A binder at this site must satisfy several kinds of chemistry at once: the backbone of a strand, nonpolar side chains, and nearby charges of both signs. The target is a nucleotidyltransferase domain-containing protein from a Dadabacteria bacterium, and the binder is a nanobody, numbered sequentially rather than by an antibody scheme. All structures and binding effects here are a model's predictions, not measurements.

Target sequence: METVEAIDISSEQRGVLLALLKKHLPNTRVWVYGSRARFAAKKSSDLDMVVFAGSGQRRQVGDLREALEQSDLPFRVDLFVWDDMPERFREKIEGDHVTLVSPDH

Starting nanobody: QVQLQESGGGLVQAGGSLRLSCAASGTFSSIEKMGWYRQAPGKEREFVAAIGSSGITNYADSVKGRFTISRDNAKNTVYLQMNSLKPEDTAVYYCAVAAYSRSVGVFLLYWGQGTQVTVSS

Each candidate mutates the working design, the best so far, and is compared with it.

## Candidate 1

The binder's Glu32 in CDR1 hydrogen-bonds to target His97 and Thr99, while Ser30 grazes target His105 and Gly52 in CDR2 grazes target Gly95. Is the predicted effect of S30R, E32A and G52D on affinity enhancing, neutral or detrimental?

Strongly detrimental, with no reliable pose. Alanine cannot make those side-chain hydrogen bonds, but any of the three mutations could be responsible.

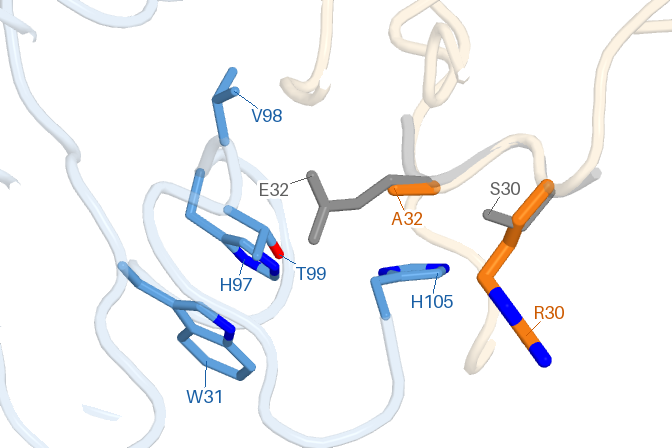
E32A and S30R overlaid on the earlier pose near target His97, Thr99 and His105, with old side chains gray, new ones orange and target residues blue. Dashes in these pictures mark polar contacts in a single prediction; the text goes by what most predictions agree on, which may be fewer bonds.

## Candidate 2

Binder Ile56 in CDR2 rests on target Glu94 and Gly95. In CDR3, Val106 meets target Glu5 and Arg14, and Phe107 lies against target Val98, Thr99 and His105. How does I56T with V106I and F107W fare in prediction?

It fares worse, and its placement is uncertain. Two larger side chains might crowd CDR3, though no mutation is isolated.

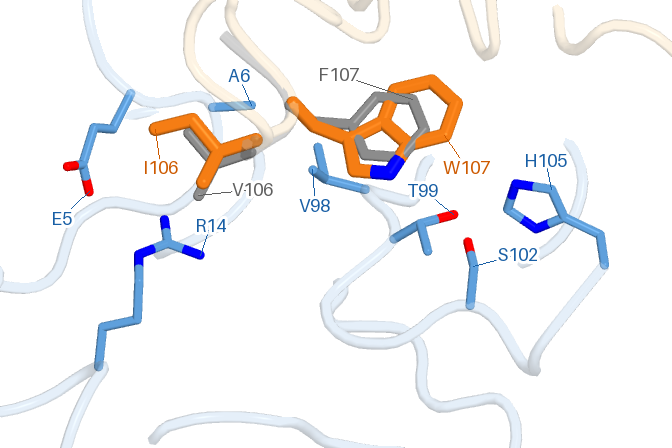
F107W and V106I near target Glu5, Arg14, Val98 and Thr99.

## Candidate 3

Is I56S alone, at the binder's contact with target Glu94 and Gly95, predicted to strengthen or weaken binding?

Neither; predicted binding stays about the same. Serine touches only Gly95, so isoleucine's bulk seems dispensable.

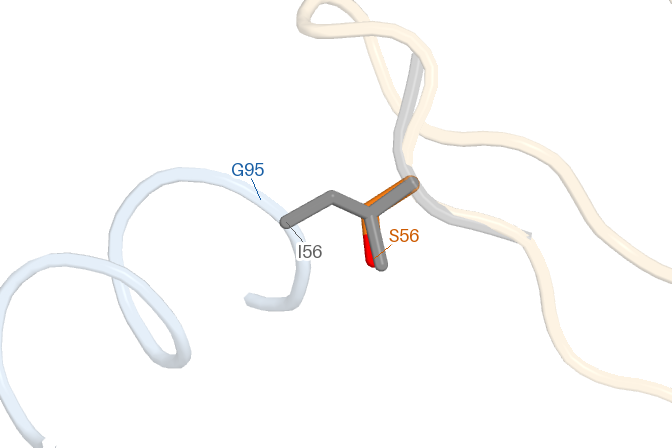
I56S beside target Gly95, with the old binder overlaid on the new pose.

## Candidate 4

Binder Ser29 in CDR1 only brushes target His105. How would you classify the predicted effect of S29T?

Neutral. Threonine finds no steady partner, and binder Leu108 loses contact with target Thr3. Position 29 appears peripheral.

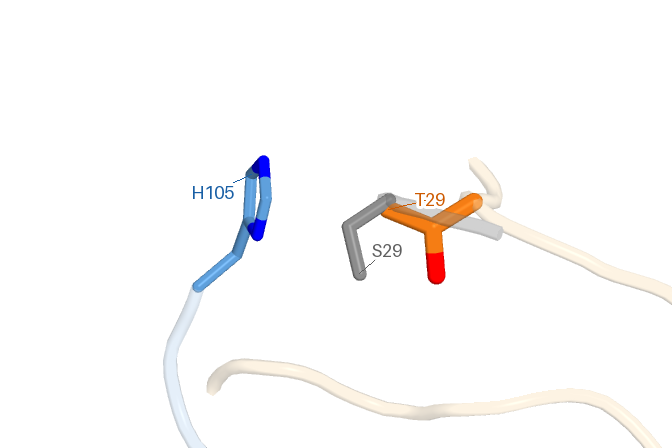
S29T near target His105.

## Candidate 5

Binder Leu109 in CDR3 pairs its backbone with target Val4 and nestles against Val4, Ala6 and Phe39. How is L109F expected to fare alongside S30V, near target His105, and F107W, at target Val98 and Thr99?

Much worse, with no dependable pose. All three side chains grow, but the contacts cannot identify a culprit.

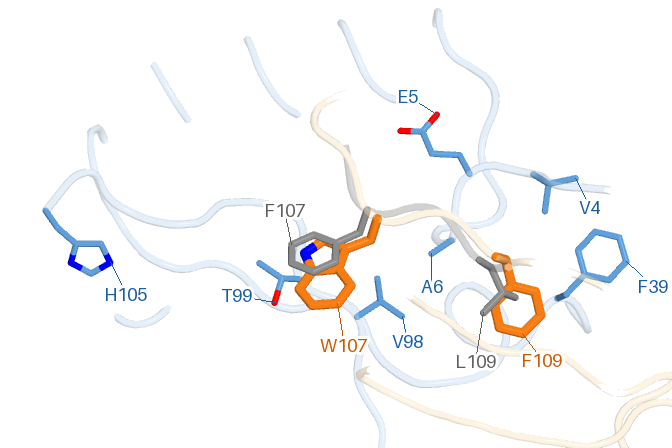
L109F and F107W near target Val4, Ala6, Phe39 and Thr99.

## Candidate 6

Does L109F by itself, against target Val4, Ala6 and Phe39, strengthen or weaken predicted binding?

It leaves predicted binding about level. Phenylalanine keeps the backbone bond and the Ala6 and Phe39 contacts, but loses packing on Val4, as binder Leu108 does on target Thr3. The previous loss therefore probably involves S30V or F107W.

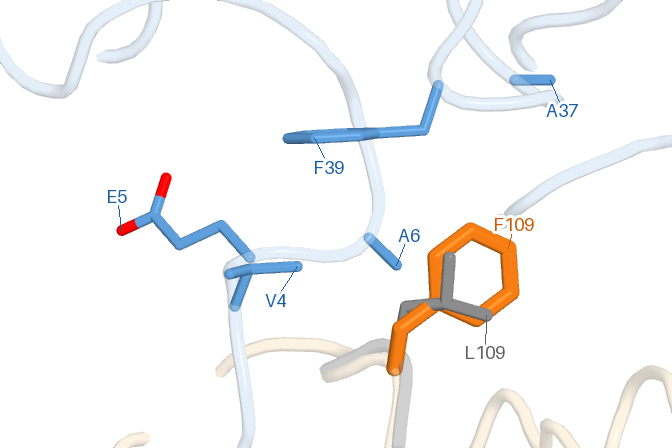
L109F beside target Val4, Ala6 and Phe39.

## Candidate 7

L109A shortens the same binder leucine on target Val4, Ala6 and Phe39. Is its predicted effect enhancing, neutral or detrimental?

Enhancing, and it joins the working design. Alanine retains the backbone bond and still reaches Ala6 and Phe39, although packing on Val4 goes, as does binder Tyr100's on target His105. A methyl group may suffice here and let the backbones pair more comfortably.

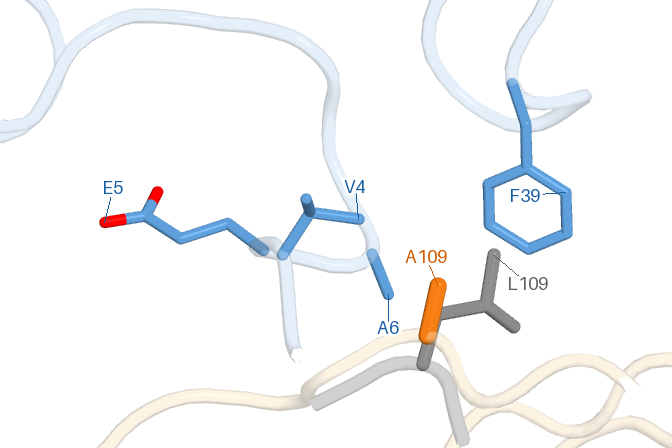
L109A beside target Val4, Ala6 and Phe39.

## Candidate 8

Binder Glu32 bonds to target His97 and Thr99, Leu108 lies across target Thr3 and Glu5, and Tyr110 skims Thr3. How does E32T with L108F and Y110N fare in the model?

Far worse, and no convincing complex forms. Threonine may be too short to replace glutamate, or the other mutations may disturb the backbone pairing between them.

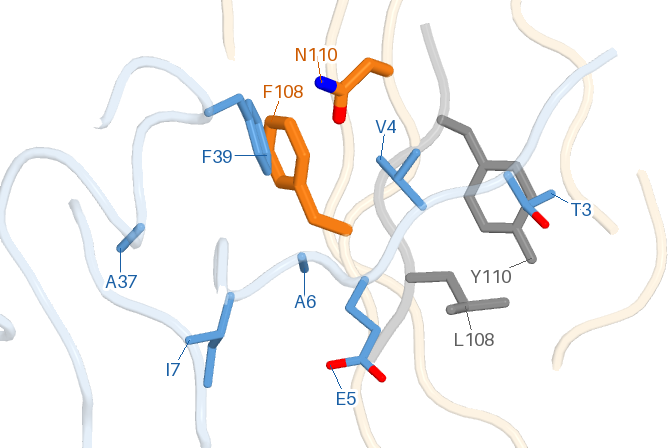
L108F and Y110N overlaid on the earlier pose near target Thr3, Val4 and Glu5.

## Candidate 9

Binder Ala109 bonds to target Val4's backbone and touches Ala6 and Phe39. Is A109T predicted to strengthen or weaken binding?

It is predicted to weaken it greatly, leaving the pose unresolved. Size alone is an unlikely cause, since leucine and phenylalanine fit. Threonine branches right beside the backbone and brings a hydroxyl to a nonpolar patch, either of which could hurt.

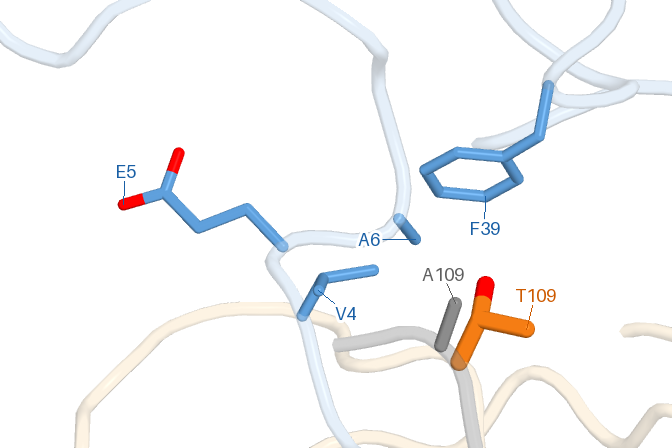
A109T near target Val4, Ala6 and Phe39.

## Candidate 10

Binder Ala98 in CDR3 lightly touches target Ala6 and Val98. How would you classify the predicted effect of A98Y?

Severely detrimental, with no trustworthy placement. The gap probably cannot hold an aromatic ring.

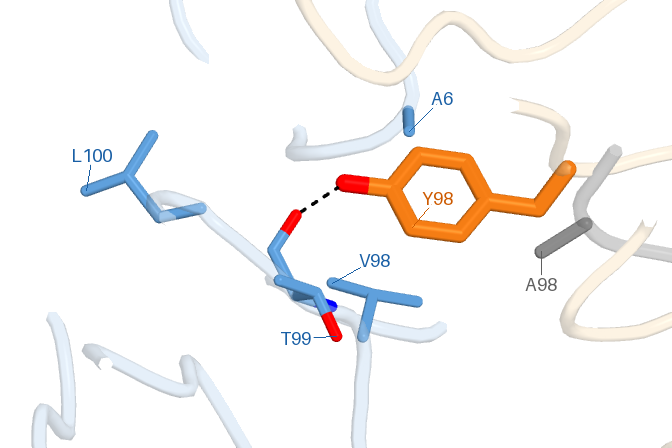
A98Y near target Ala6 and Val98.

## Candidate 11

How is A109I, at the binder's contact with target Val4, Ala6 and Phe39, expected to fare?

It fares worse. Isoleucine keeps alanine's contacts, and binder Trp111 gains a backbone bond to target Glu2, but binder Phe47 leaves target Arg38. Isoleucine shares threonine's branching, which may shift the binder; lacking the hydroxyl could explain its milder penalty.

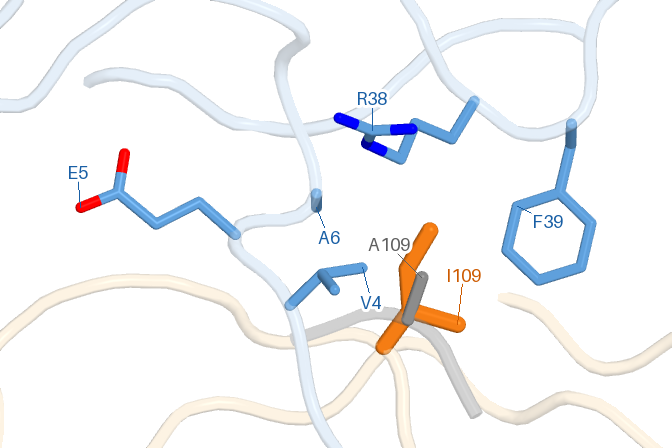
A109I near target Val4, Ala6, Arg38 and Phe39.

## Candidate 12

Binder Ile56 still rests on target Glu94 and Gly95, in a helix. Does I56A strengthen or weaken predicted binding?

It strengthens predicted binding substantially and is carried forward. Alanine touches Glu94, and binder Asn58 now reaches target Lys92. Less bulk may let CDR2 settle closer. Since serine brings no gain, being nonpolar seems to matter as well as being small.

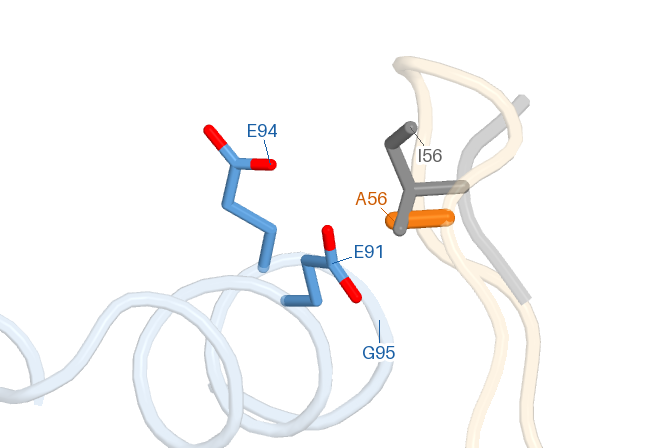
I56A near target Glu91, Glu94 and Gly95.

## Candidate 13

Binder Glu32 bonds to target His97 and Thr99, Ala98 grazes target Ala6 and Val98, and Val106 meets target Glu5 and Arg14. Are E32D, A98V and V106R together predicted to be enhancing, neutral or detrimental?

Enhancing, so all three enter the working design. Asp32 keeps the hydrogen bonds to Thr99, though not to His97. The new valine packs against target Ala6 and Val98, plausibly filling a gap too small for tyrosine. Arg106 forms a salt bridge with Glu5, despite the like charge of nearby Arg14.

Elsewhere, binder Lys33 gains contact with target His97 and Trp111 pairs with target Glu2, while Phe107 loses its backbone bond to target Ala6 and its packing on target Val98. No single mutation can take the credit.

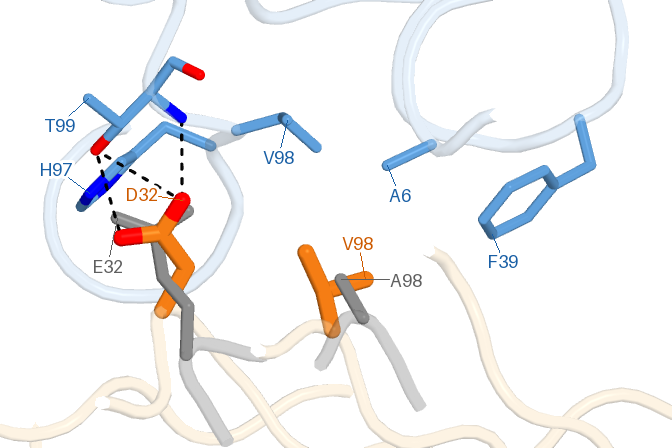
E32D and A98V near target Ala6, His97, Val98 and Thr99.

## Candidate 14

Binder Arg106 bridges to target Glu5 and lies against Arg14. How does R106G fare in prediction?

Far worse, with no settled pose. Glycine gives up both charge and packing, and may also loosen the loop.

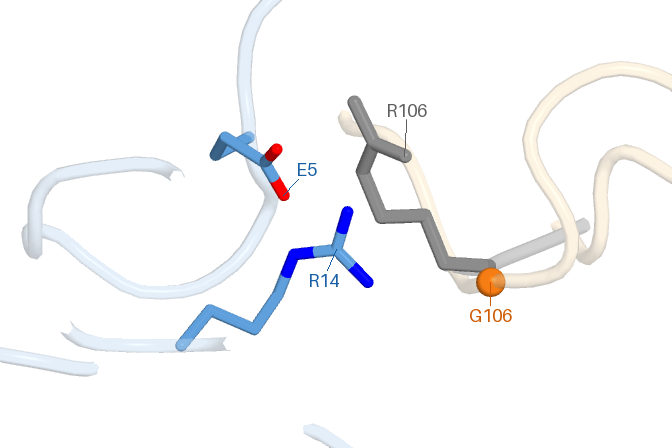
R106G near target Glu5 and Arg14.

## Candidate 15

Binder Asp32 bonds to target Thr99, Ala56 touches target Glu94, and Leu108 covers target Thr3 and Glu5. Are D32L, A56V and L108R predicted to strengthen or weaken binding?

They are predicted to weaken it sharply, and the model cannot place the binder reliably. Leucine's side chain cannot hydrogen-bond and valine restores bulk at 56, but the three effects are inseparable.

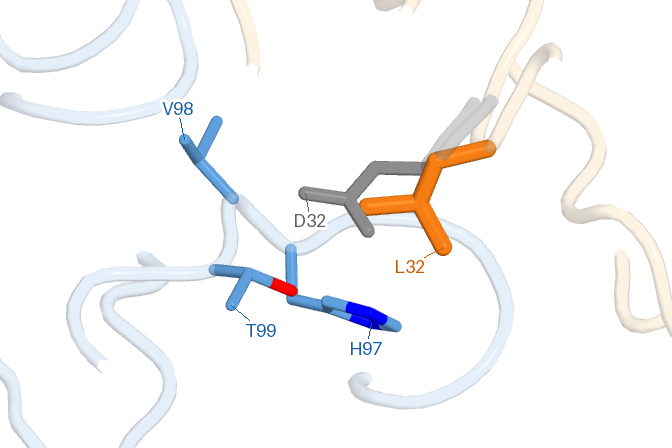
D32L overlaid on the earlier pose near target His97, Val98 and Thr99.

## Candidate 16

R106Y puts a ring where the binder's arginine meets target Glu5 and Arg14. How would you classify its predicted effect?

Heavily detrimental, again without a reliable pose. Bulk apparently cannot substitute for arginine's flexible reach and charge. Yet valine serves in earlier designs, so a salt bridge is not the only workable arrangement.

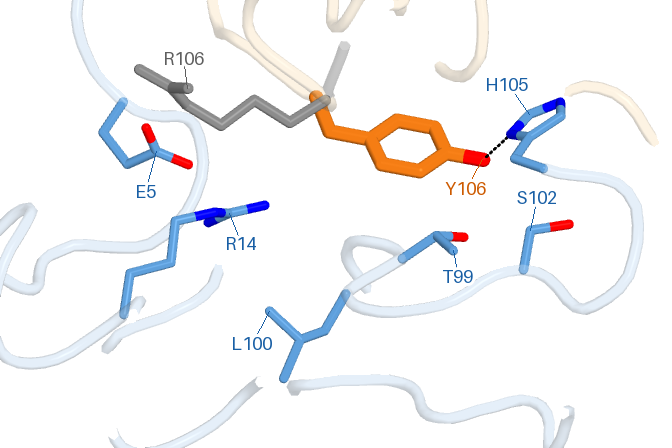
R106Y near target Glu5, Arg14 and His105.

## Candidate 17

Binder Ser54 grazes target Glu94, Tyr100 grazes target His105, and Phe107 rests on target Thr99. How is S54A with Y100F and F107W expected to fare?

Much worse. Ala54 and Phe100 make no steady contact, while Trp107 stays on Thr99 and restores the backbone bond to target Ala6. Binder Asp32 trades its Thr99 hydrogen bonds and target Val98 contact for a bond to His97. Losing that hold on Thr99 may explain the drop, though which mutation causes it is unknown.

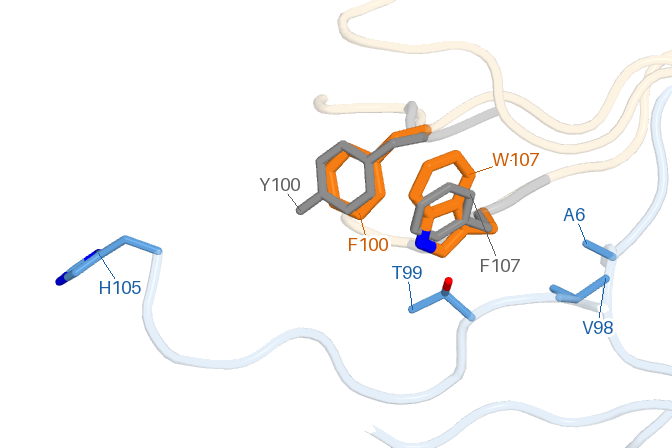
F107W and Y100F near target Ala6, Val98, Thr99 and His105.

## What the target asks of a binder

The best design is candidate 13, carrying E32D, I56A, A98V, V106R and L109A. Its interface is confidently modelled, and its predicted binding is far better than at the start.

Final nanobody: QVQLQESGGGLVQAGGSLRLSCAASGTFSSIDKMGWYRQAPGKEREFVAAIGSSGATNYADSVKGRFTISRDNAKNTVYLQMNSLKPEDTAVYYCAVVAYSRSVGRFLAYWGQGTQVTVSS

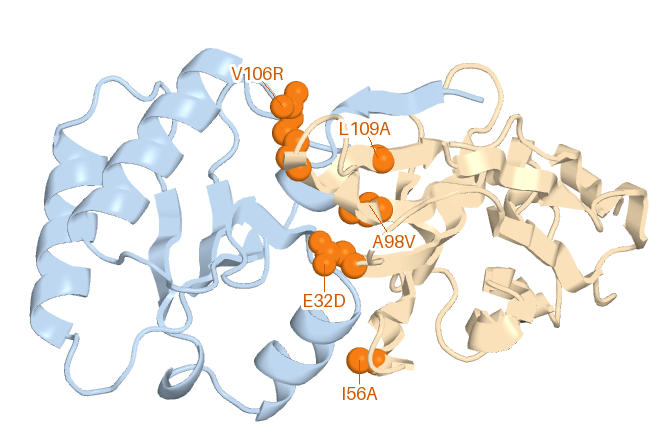
The final complex, with target pale blue, binder pale orange and side chains that differ from the start as orange spheres.

The predictions favor a binder whose backbone pairs with the target's first strand, through position 109 to Val4 and 111 to Glu2. They favor alanine at 109, against target Ala6 and Phe39, and at 56, against target Glu94, the two gains traced to single mutations.

The preferred polar arrangement has an acidic residue at binder 32 bonding to target Thr99, Lys33 pairing with target Asp96, and Arg106 pairing with target Glu5. A small nonpolar residue suits binder 98, while framework Tyr37 and Phe47 lie against target Arg38.

The predictions disfavor threonine or isoleucine at 109, tyrosine at 98, and glycine or tyrosine at 106. Every candidate that removes the acid at 32 or puts tryptophan at 107 also loses ground, though always alongside other mutations, so those two warnings are less certain.